# A minibinder on the surface loop of an LprI family protein

The starting design was a 65-residue minibinder with three helices, set against a lysozyme inhibitor of the LprI family from Pseudomonadota.

Target: MKSLVIAAVLTLATPLSYAASFDCQKASSSVEKAICSNPTLGKLDEALAENYRYMMASNIGDGARKDLRQTQRAWVAKRNKCADGACIEAAYRSRVDDVCDYPVISGIHPNCTSSDEIK

Starting design: GPPPVFSPRQIRASLAHARKLRRRLRRGSPRARRQLRRMREAVDPAKASPEAREAYEAQIRIILA

The two are predicted to dock like this:
């Protein structure tokens, strides 16, 4: 009797390529592809997008909002010059924390994700 | 009537943020010290509504505890 061993491939759900700030199906640069292929970088991108959204929706003042917008654009350009994943990770970890350094004028600050919460 | 200025969810989030800042200050983080200084400089209690002033002071009490 020939035993057919059907190896059931238990596909643990591998995380899909994910970034919150851009569409991974349209990722074209080596930096964007690295973010999409590394779950830690994807989580950092999500945290940054979330923190940015919380701060922009908070009463930080128009000057801080303009600065946050301008420094975000500059940061994206700097991240896109990274040569490897370590550079990308370090850029994200610093920016995730920096975005939440703006004070909220009303005295209520949102609960941002800190970079050290993401492994 | 007018809605409350801060929802219970917003208040809980602000206290969680304050506890995180306290922990970072206790670890000697220069970034945390800068953040506290900027917070104190940005809020003028004399110009704040009573509710905003109370929320600010609740956060400061946690941060410095």
């Amino acid at each position: 009797m020939k035993s057919l061993v059907i190896a059931a491939v238990l596909t643990l759900a591998t995380p899909l390529s994910y970034a919150a700030s851009f569409d991974c199906q349209k990722a074209s640069s080596s930096v964007e592809k690295a973010i999409c292929s590394n779950p830690t970088l994807g989580k950092l991108d999500e945290a940054l997008a979330e923190n940015y959204r919380y701060m922009m929706a908070s009463n930080i003042g128009d000057g801080a909002r303009k600065d946050l917008r301008q420094t975000q654009r500059a940061w994206v350009a700097k991240r896109n010059k990274c040569a490897d994943g370590a550079c990308i990770e370090a850029a994200y970890r610093s920016r995730v924390d920096d975005v939440c350094d703006y004070p909220v004028i009303s005295g209520i600050h949102p609960n941002c994700t800190s970079s050290d919460e993401i492994k | 009537g007018p809605p409350p200025v801060f929802s219970p969810r917003q208040i809980r989030a602000s206290l969680a943020h304050a506890r995180k800042l306290r922990r970072r200050l206790r670890r000697g983080s220069p970034r945390a010290r800068r953040q506290l200084r900027r917070m104190r400089e940005a809020v003028d209690p004399a110009k704040a509504s009573p509710e905003a002033r109370e929320a600010y002071e609740a956060q400061i009490r946690i941060i410095l505890a």

The binder sat around a long target loop. Its F6, S14 and A55 converged on target I108, H17 lay against target H109, and Q59 hydrogen-bonded to the backbone of target G107. Binder K20 reached target N111, C112 and E117, while R31, Q35 and R38 of helix 2 faced an acidic target helix around D101.

All structures here came from models, and their effects on binding were computed, not measured. Each step mutated the running best and was compared with it.

## Around the target loop

Step 1 combined S14E in helix 1 with Q35H in helix 2. S14 had touched target I108, while Q35 had rested on target D101 and hydrogen-bonded to the C100 backbone. Predicted affinity was far lower, and no reliable placement emerged. A charge beside isoleucine or the loss of glutamine's reach could have been responsible, but the two were not separated.

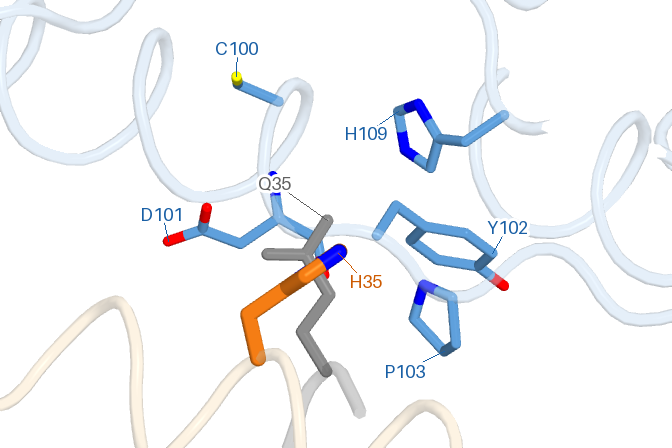
Q35H near target C100, D101 and H109, with the old side chain gray, the new one orange and target residues blue. The close-ups each come from a single predicted structure, whose polar contacts are dashed; the description keeps to bonds found in a majority of the models.

Step 2, A55E, replaced a helix 3 methyl group that lay against target I108. The variant was predicted to bind worse, and its position was uncertain. Glutamate probably brought unwelcome bulk and charge to a close, nonpolar contact.

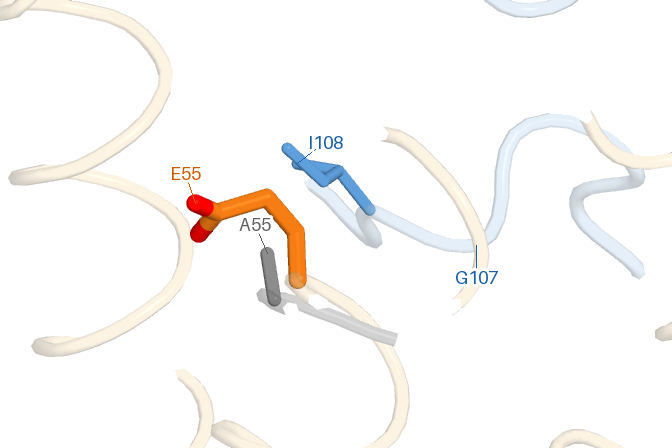
A55E beside target G107 and I108.

In step 3, A55L enlarged that same contact with target I108 without adding charge. Predicted affinity fell much lower, again without a dependable arrangement. Since acidic and hydrophobic replacements both lost ground, limited space seemed the likeliest explanation.

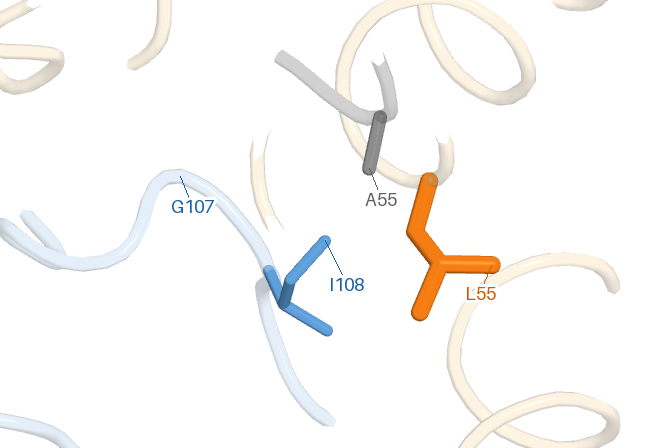
A55L with target G107 and I108.

Step 4 returned to the serine touching target I108, with S14N. This design was predicted to bind worse, and the model could not settle its position. Asparagine preserved polarity, but its amide may have needed more room than a hydroxyl.

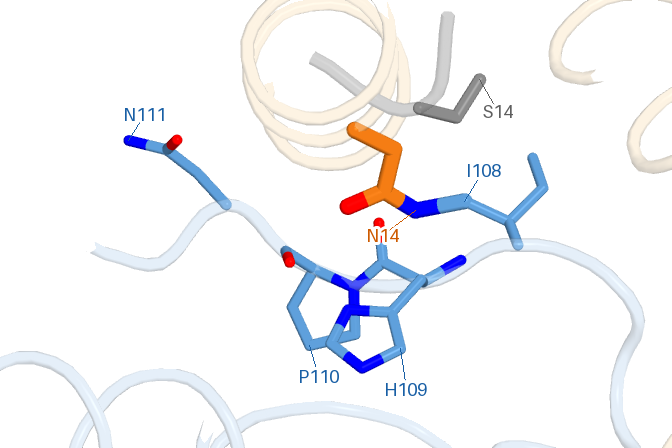
S14N near target I108, H109, P110 and N111.

S14V, in step 5, offered target I108 a nonpolar neighbor in place of serine. Predicted affinity was lower, with no trustworthy complex to inspect. Valine's branching close to the backbone may have crowded the site.

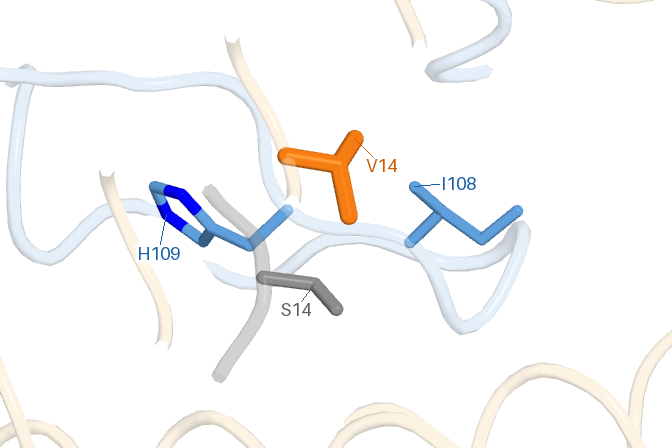
S14V beside target I108 and H109.

Step 6 made A16P in helix 1, where alanine had only grazed target N111. The result was predicted to bind worse and could not be placed with confidence. Proline lacks the backbone NH that a helix needs, so it probably distorted this one.

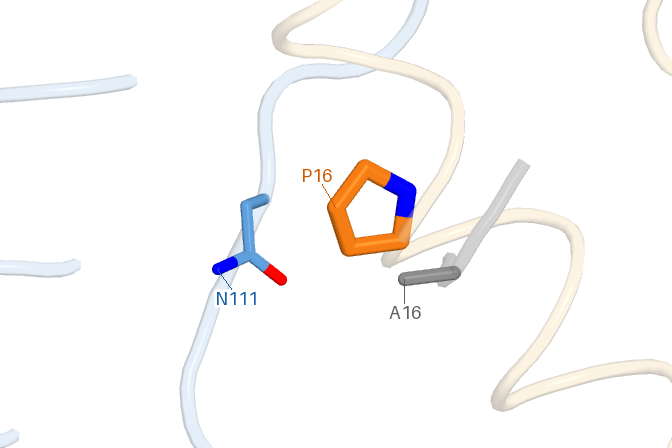
A16P near target N111.

In step 7, Q59L replaced the helix 3 glutamine that hydrogen-bonded to the target G107 backbone. Predicted affinity was lower, and the binding geometry unresolved. A leucine side chain cannot form that bond and may have left a polar backbone group without a partner.

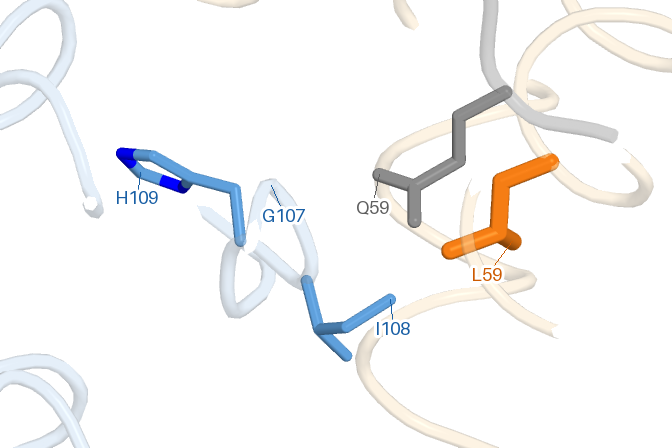
Q59L with target G107, I108 and H109.

Step 8, S14Q, put a longer, flexible amide where serine met target I108. It was predicted to bind worse, with no clear placement. Every replacement tried here had been larger than serine, which suggested a limit on size. The starting design remained the running best.

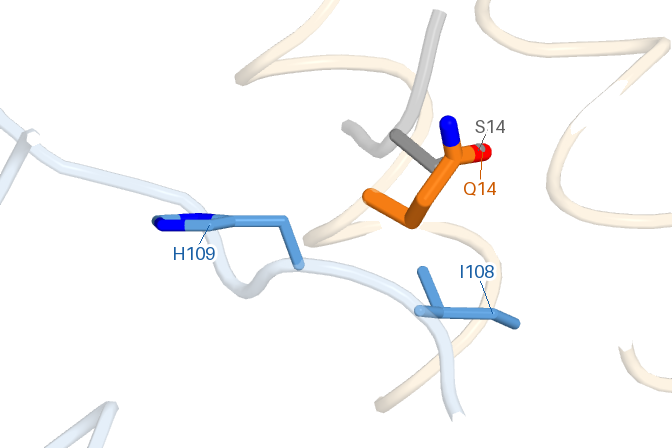
S14Q beside target I108 and H109.

## Helix 1 and the interface edges

Step 9 paired A16E with H17F. The alanine had brushed target N111, and the histidine had rested on target H109. Predicted affinity was far higher, and both mutations were carried forward.

E16 now lay against target N111 and hydrogen-bonded to it, while F17 spread across target H109 through C112. Binder R24 gained a salt bridge to target D116 and contact with E117, and binder S29 hydrogen-bonded to D116. Binder F6 lost target S106, and binder R38 lost target P103. A longer polar arm and a broader nonpolar ring plausibly suited this stretch, though neither could be credited alone.

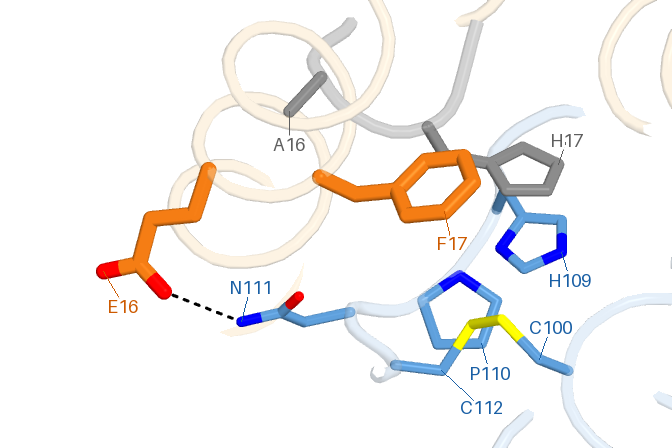
H17F and A16E with target H109, P110, N111 and C112.

Step 10 introduced A48L in a binder loop, where alanine had made no lasting contact. The design was predicted to bind better and became the running best. Leucine reached target G107, perhaps because glycine's lack of a side chain left backbone surface to cover.

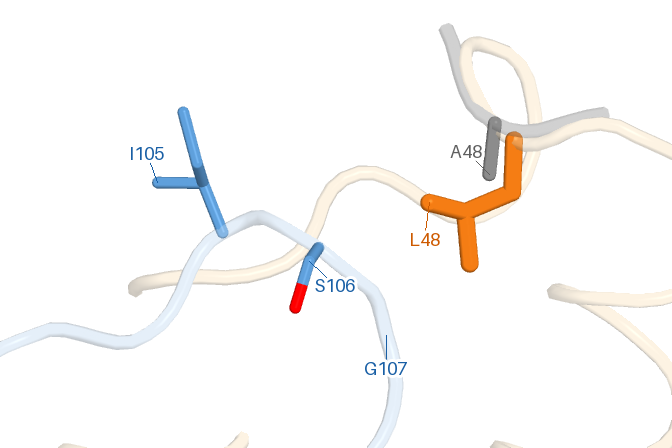
A48L near target I105, S106 and G107.

R24K, in step 11, exchanged one positive helix 1 residue for another. Arginine had hydrogen-bonded to target S114, formed a salt bridge with D116 and lain along E117. Predicted affinity came out lower. Lysine kept only the S114 bond, binder S29 lost target D116, and binder Q35 traded its bond to target S114 for one to the C100 backbone. Charge alone apparently could not replace arginine's reach and broad guanidinium group.

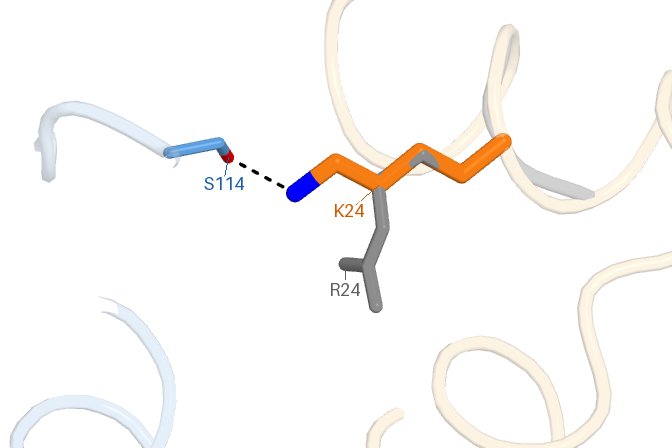
R24K near target S114, with the old binder laid onto the new pose.

Step 12, F17Q, replaced the ring spanning target H109 through C112. The variant was predicted to bind worse. Glutamine still touched H109 and N111 and hydrogen-bonded to the C112 backbone, but no longer reached P110. Binder R24 lost its hold on target S114, D116 and E117, although binder R27 and R31 gained salt bridges. The ring may have helped seat the whole helix.

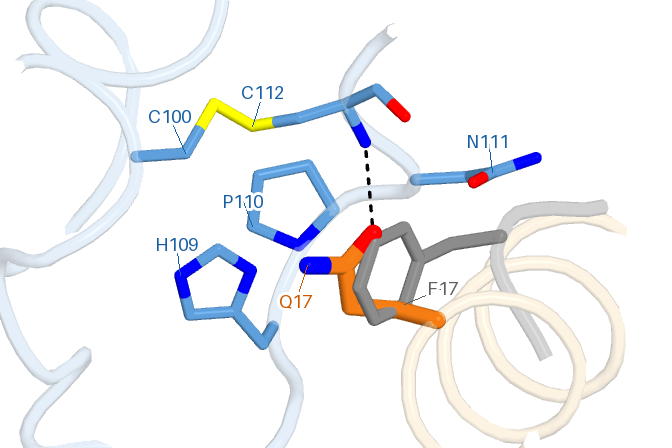
F17Q with target H109, P110, N111 and C112.

In step 13, V5T altered a residue of the N-terminal loop that had no consistent target partner. Predicted affinity was higher, so the mutation was kept. T5 formed a backbone hydrogen bond with target N59. Binder F6 regained target S106, and binder Q35 engaged target C100 and D101, while F17 lost P110 and N111 and L48 left G107. Since the new bond used the backbone, threonine may have helped indirectly by changing how the loop lay.

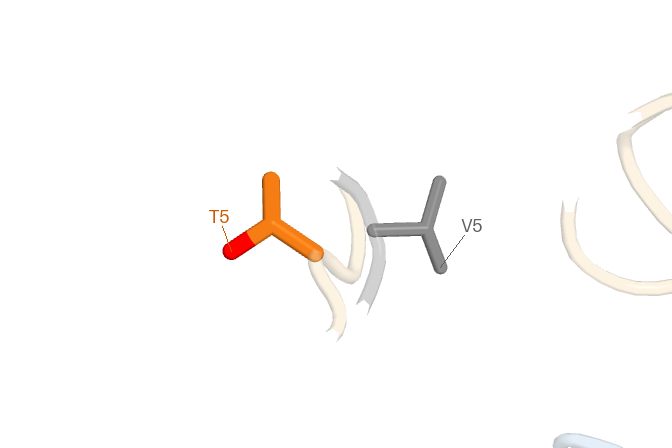
V5T, with no target residue close enough to be drawn.

## The surroundings of I108 and the acidic patch

Step 14 made I11R in helix 1, where isoleucine had nestled against target I108. This variant was predicted to bind far worse. Arginine found no stable partner, suggesting that a long, charged side chain could not stand in for the hydrophobic contact.

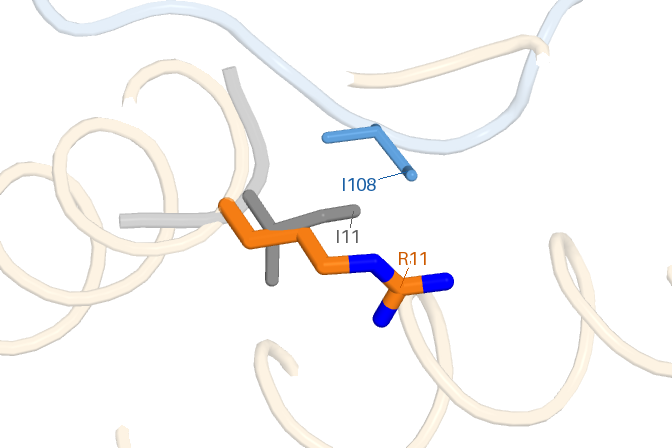
I11R near target I108.

F6L, in step 15, trimmed a loop residue that touched target N59, S106 and I108. Predicted affinity was essentially unchanged, and the running best kept F6. Leucine retained only I108, so the other contacts probably contributed little.

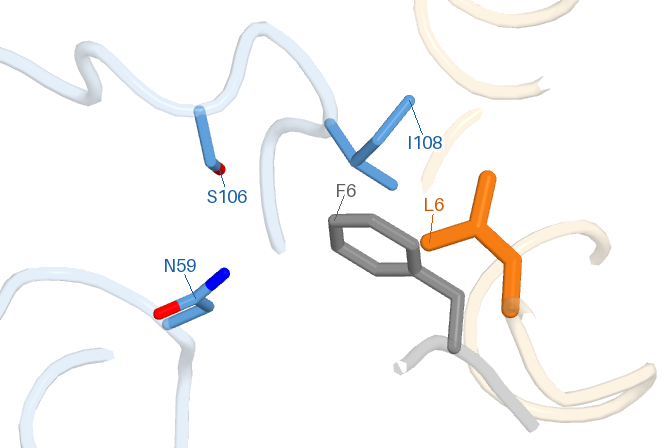
F6L with target N59, S106 and I108.

Step 16, R24N, shortened and neutralized the side chain engaging target S114, D116 and E117. Predicted affinity was much lower. Asparagine held none of those contacts, presumably lacking both the length and the charge.

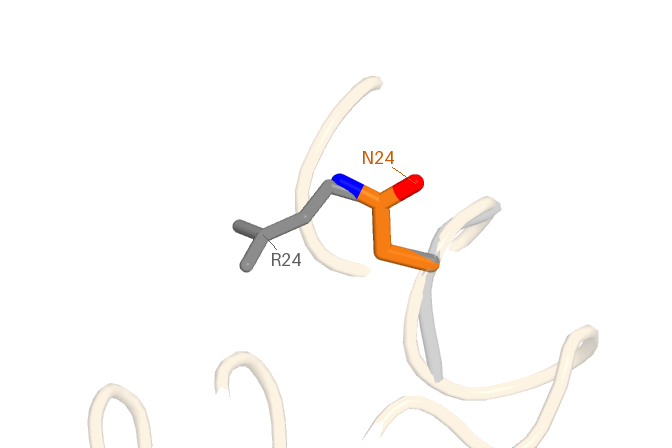
R24N, with the old binder laid onto the new pose and no target residue close enough to be drawn.

Step 17 combined F17Y and R24Y. F17 had covered target H109 and C112, and R24 had engaged target S114, D116 and E117. The pair was predicted to bind worse. Y17 kept the same partners, while Y24 touched S114 and hydrogen-bonded to D116 without a salt bridge. Binder Q35 lost its bonds to target C100 and D101, and binder R38 replaced A42 against target P103. Losing arginine fitted the earlier results, but the added hydroxyl at 17 may also have mattered.

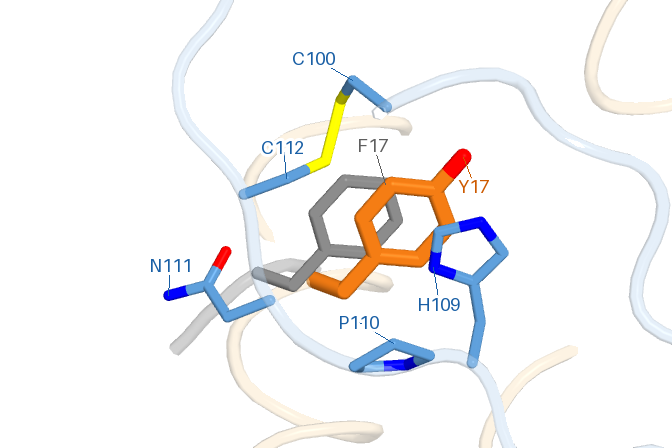
F17Y with target H109, P110, N111 and C112.

## The helix 3 face

In step 18, A52G removed a methyl group that lightly touched target S106 and I108. Predicted affinity was lower. Glycine still skimmed I108, but binder R24 lost its salt bridge to target D116. Local contacts explained little, though glycine may have loosened the helix.

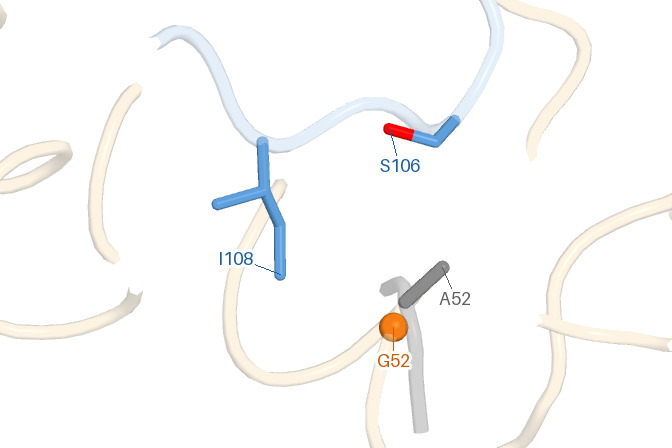
A52G near target S106 and I108.

Step 19 joined A55L with Y56F, at residues that rested on target I108 and G107 respectively. The design was predicted to bind far worse. Both contacts persisted, and binder F6 lost target S106, which hardly accounted for so large a drop. Crowding by leucine would agree with step 3, but removal of the tyrosine hydroxyl was never tested alone.

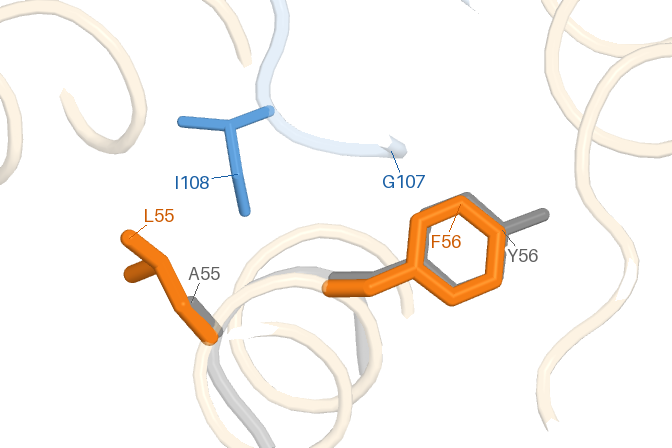
Y56F and A55L with target G107 and I108.

## What the target asks of a binder

The overall best came from step 13 and carried V5T, A16E, H17F and A48L. Its interface was confidently modelled, and its predicted affinity was far higher than that of the starting design.

Final design: GPPPTFSPRQIRASLEFARKLRRRLRRGSPRARRQLRRMREAVDPAKLSPEAREAYEAQIRIILA

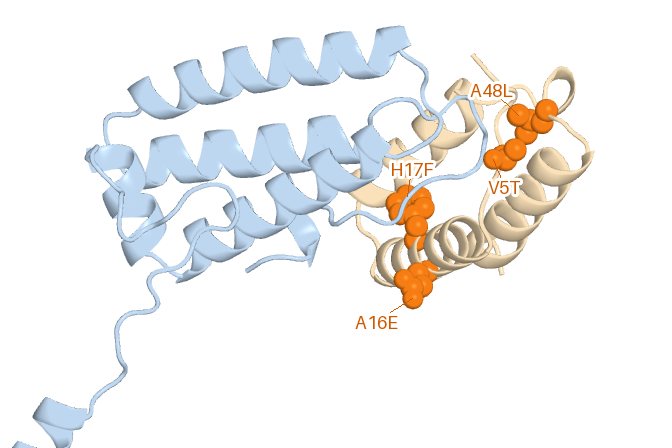
The whole final complex, with the target pale blue, the binder pale orange and the changed side chains as orange spheres.

The predictions favored a close fit around target I108: hydrophobic I11, either phenylalanine or leucine at binder position 6, and small residues at 14 and 55. Along the loop, they favored binder Q59 for backbone hydrogen bonding, F17 over target H109 and C112, and E16, tested only alongside F17, at target N111. At the edges they preferred binder T5 and L48, although the leucine's contact did not persist.

Among the residues tried at binder position 24, arginine best suited target S114, D116 and E117. Binder K20, R31 and Q35 supplied further polar contacts but were never tested individually. The predictions argued against added bulk at 14 or 55, a charged replacement for I11, leucine in place of Q59, and proline at 16 or glycine at 52 within the helices.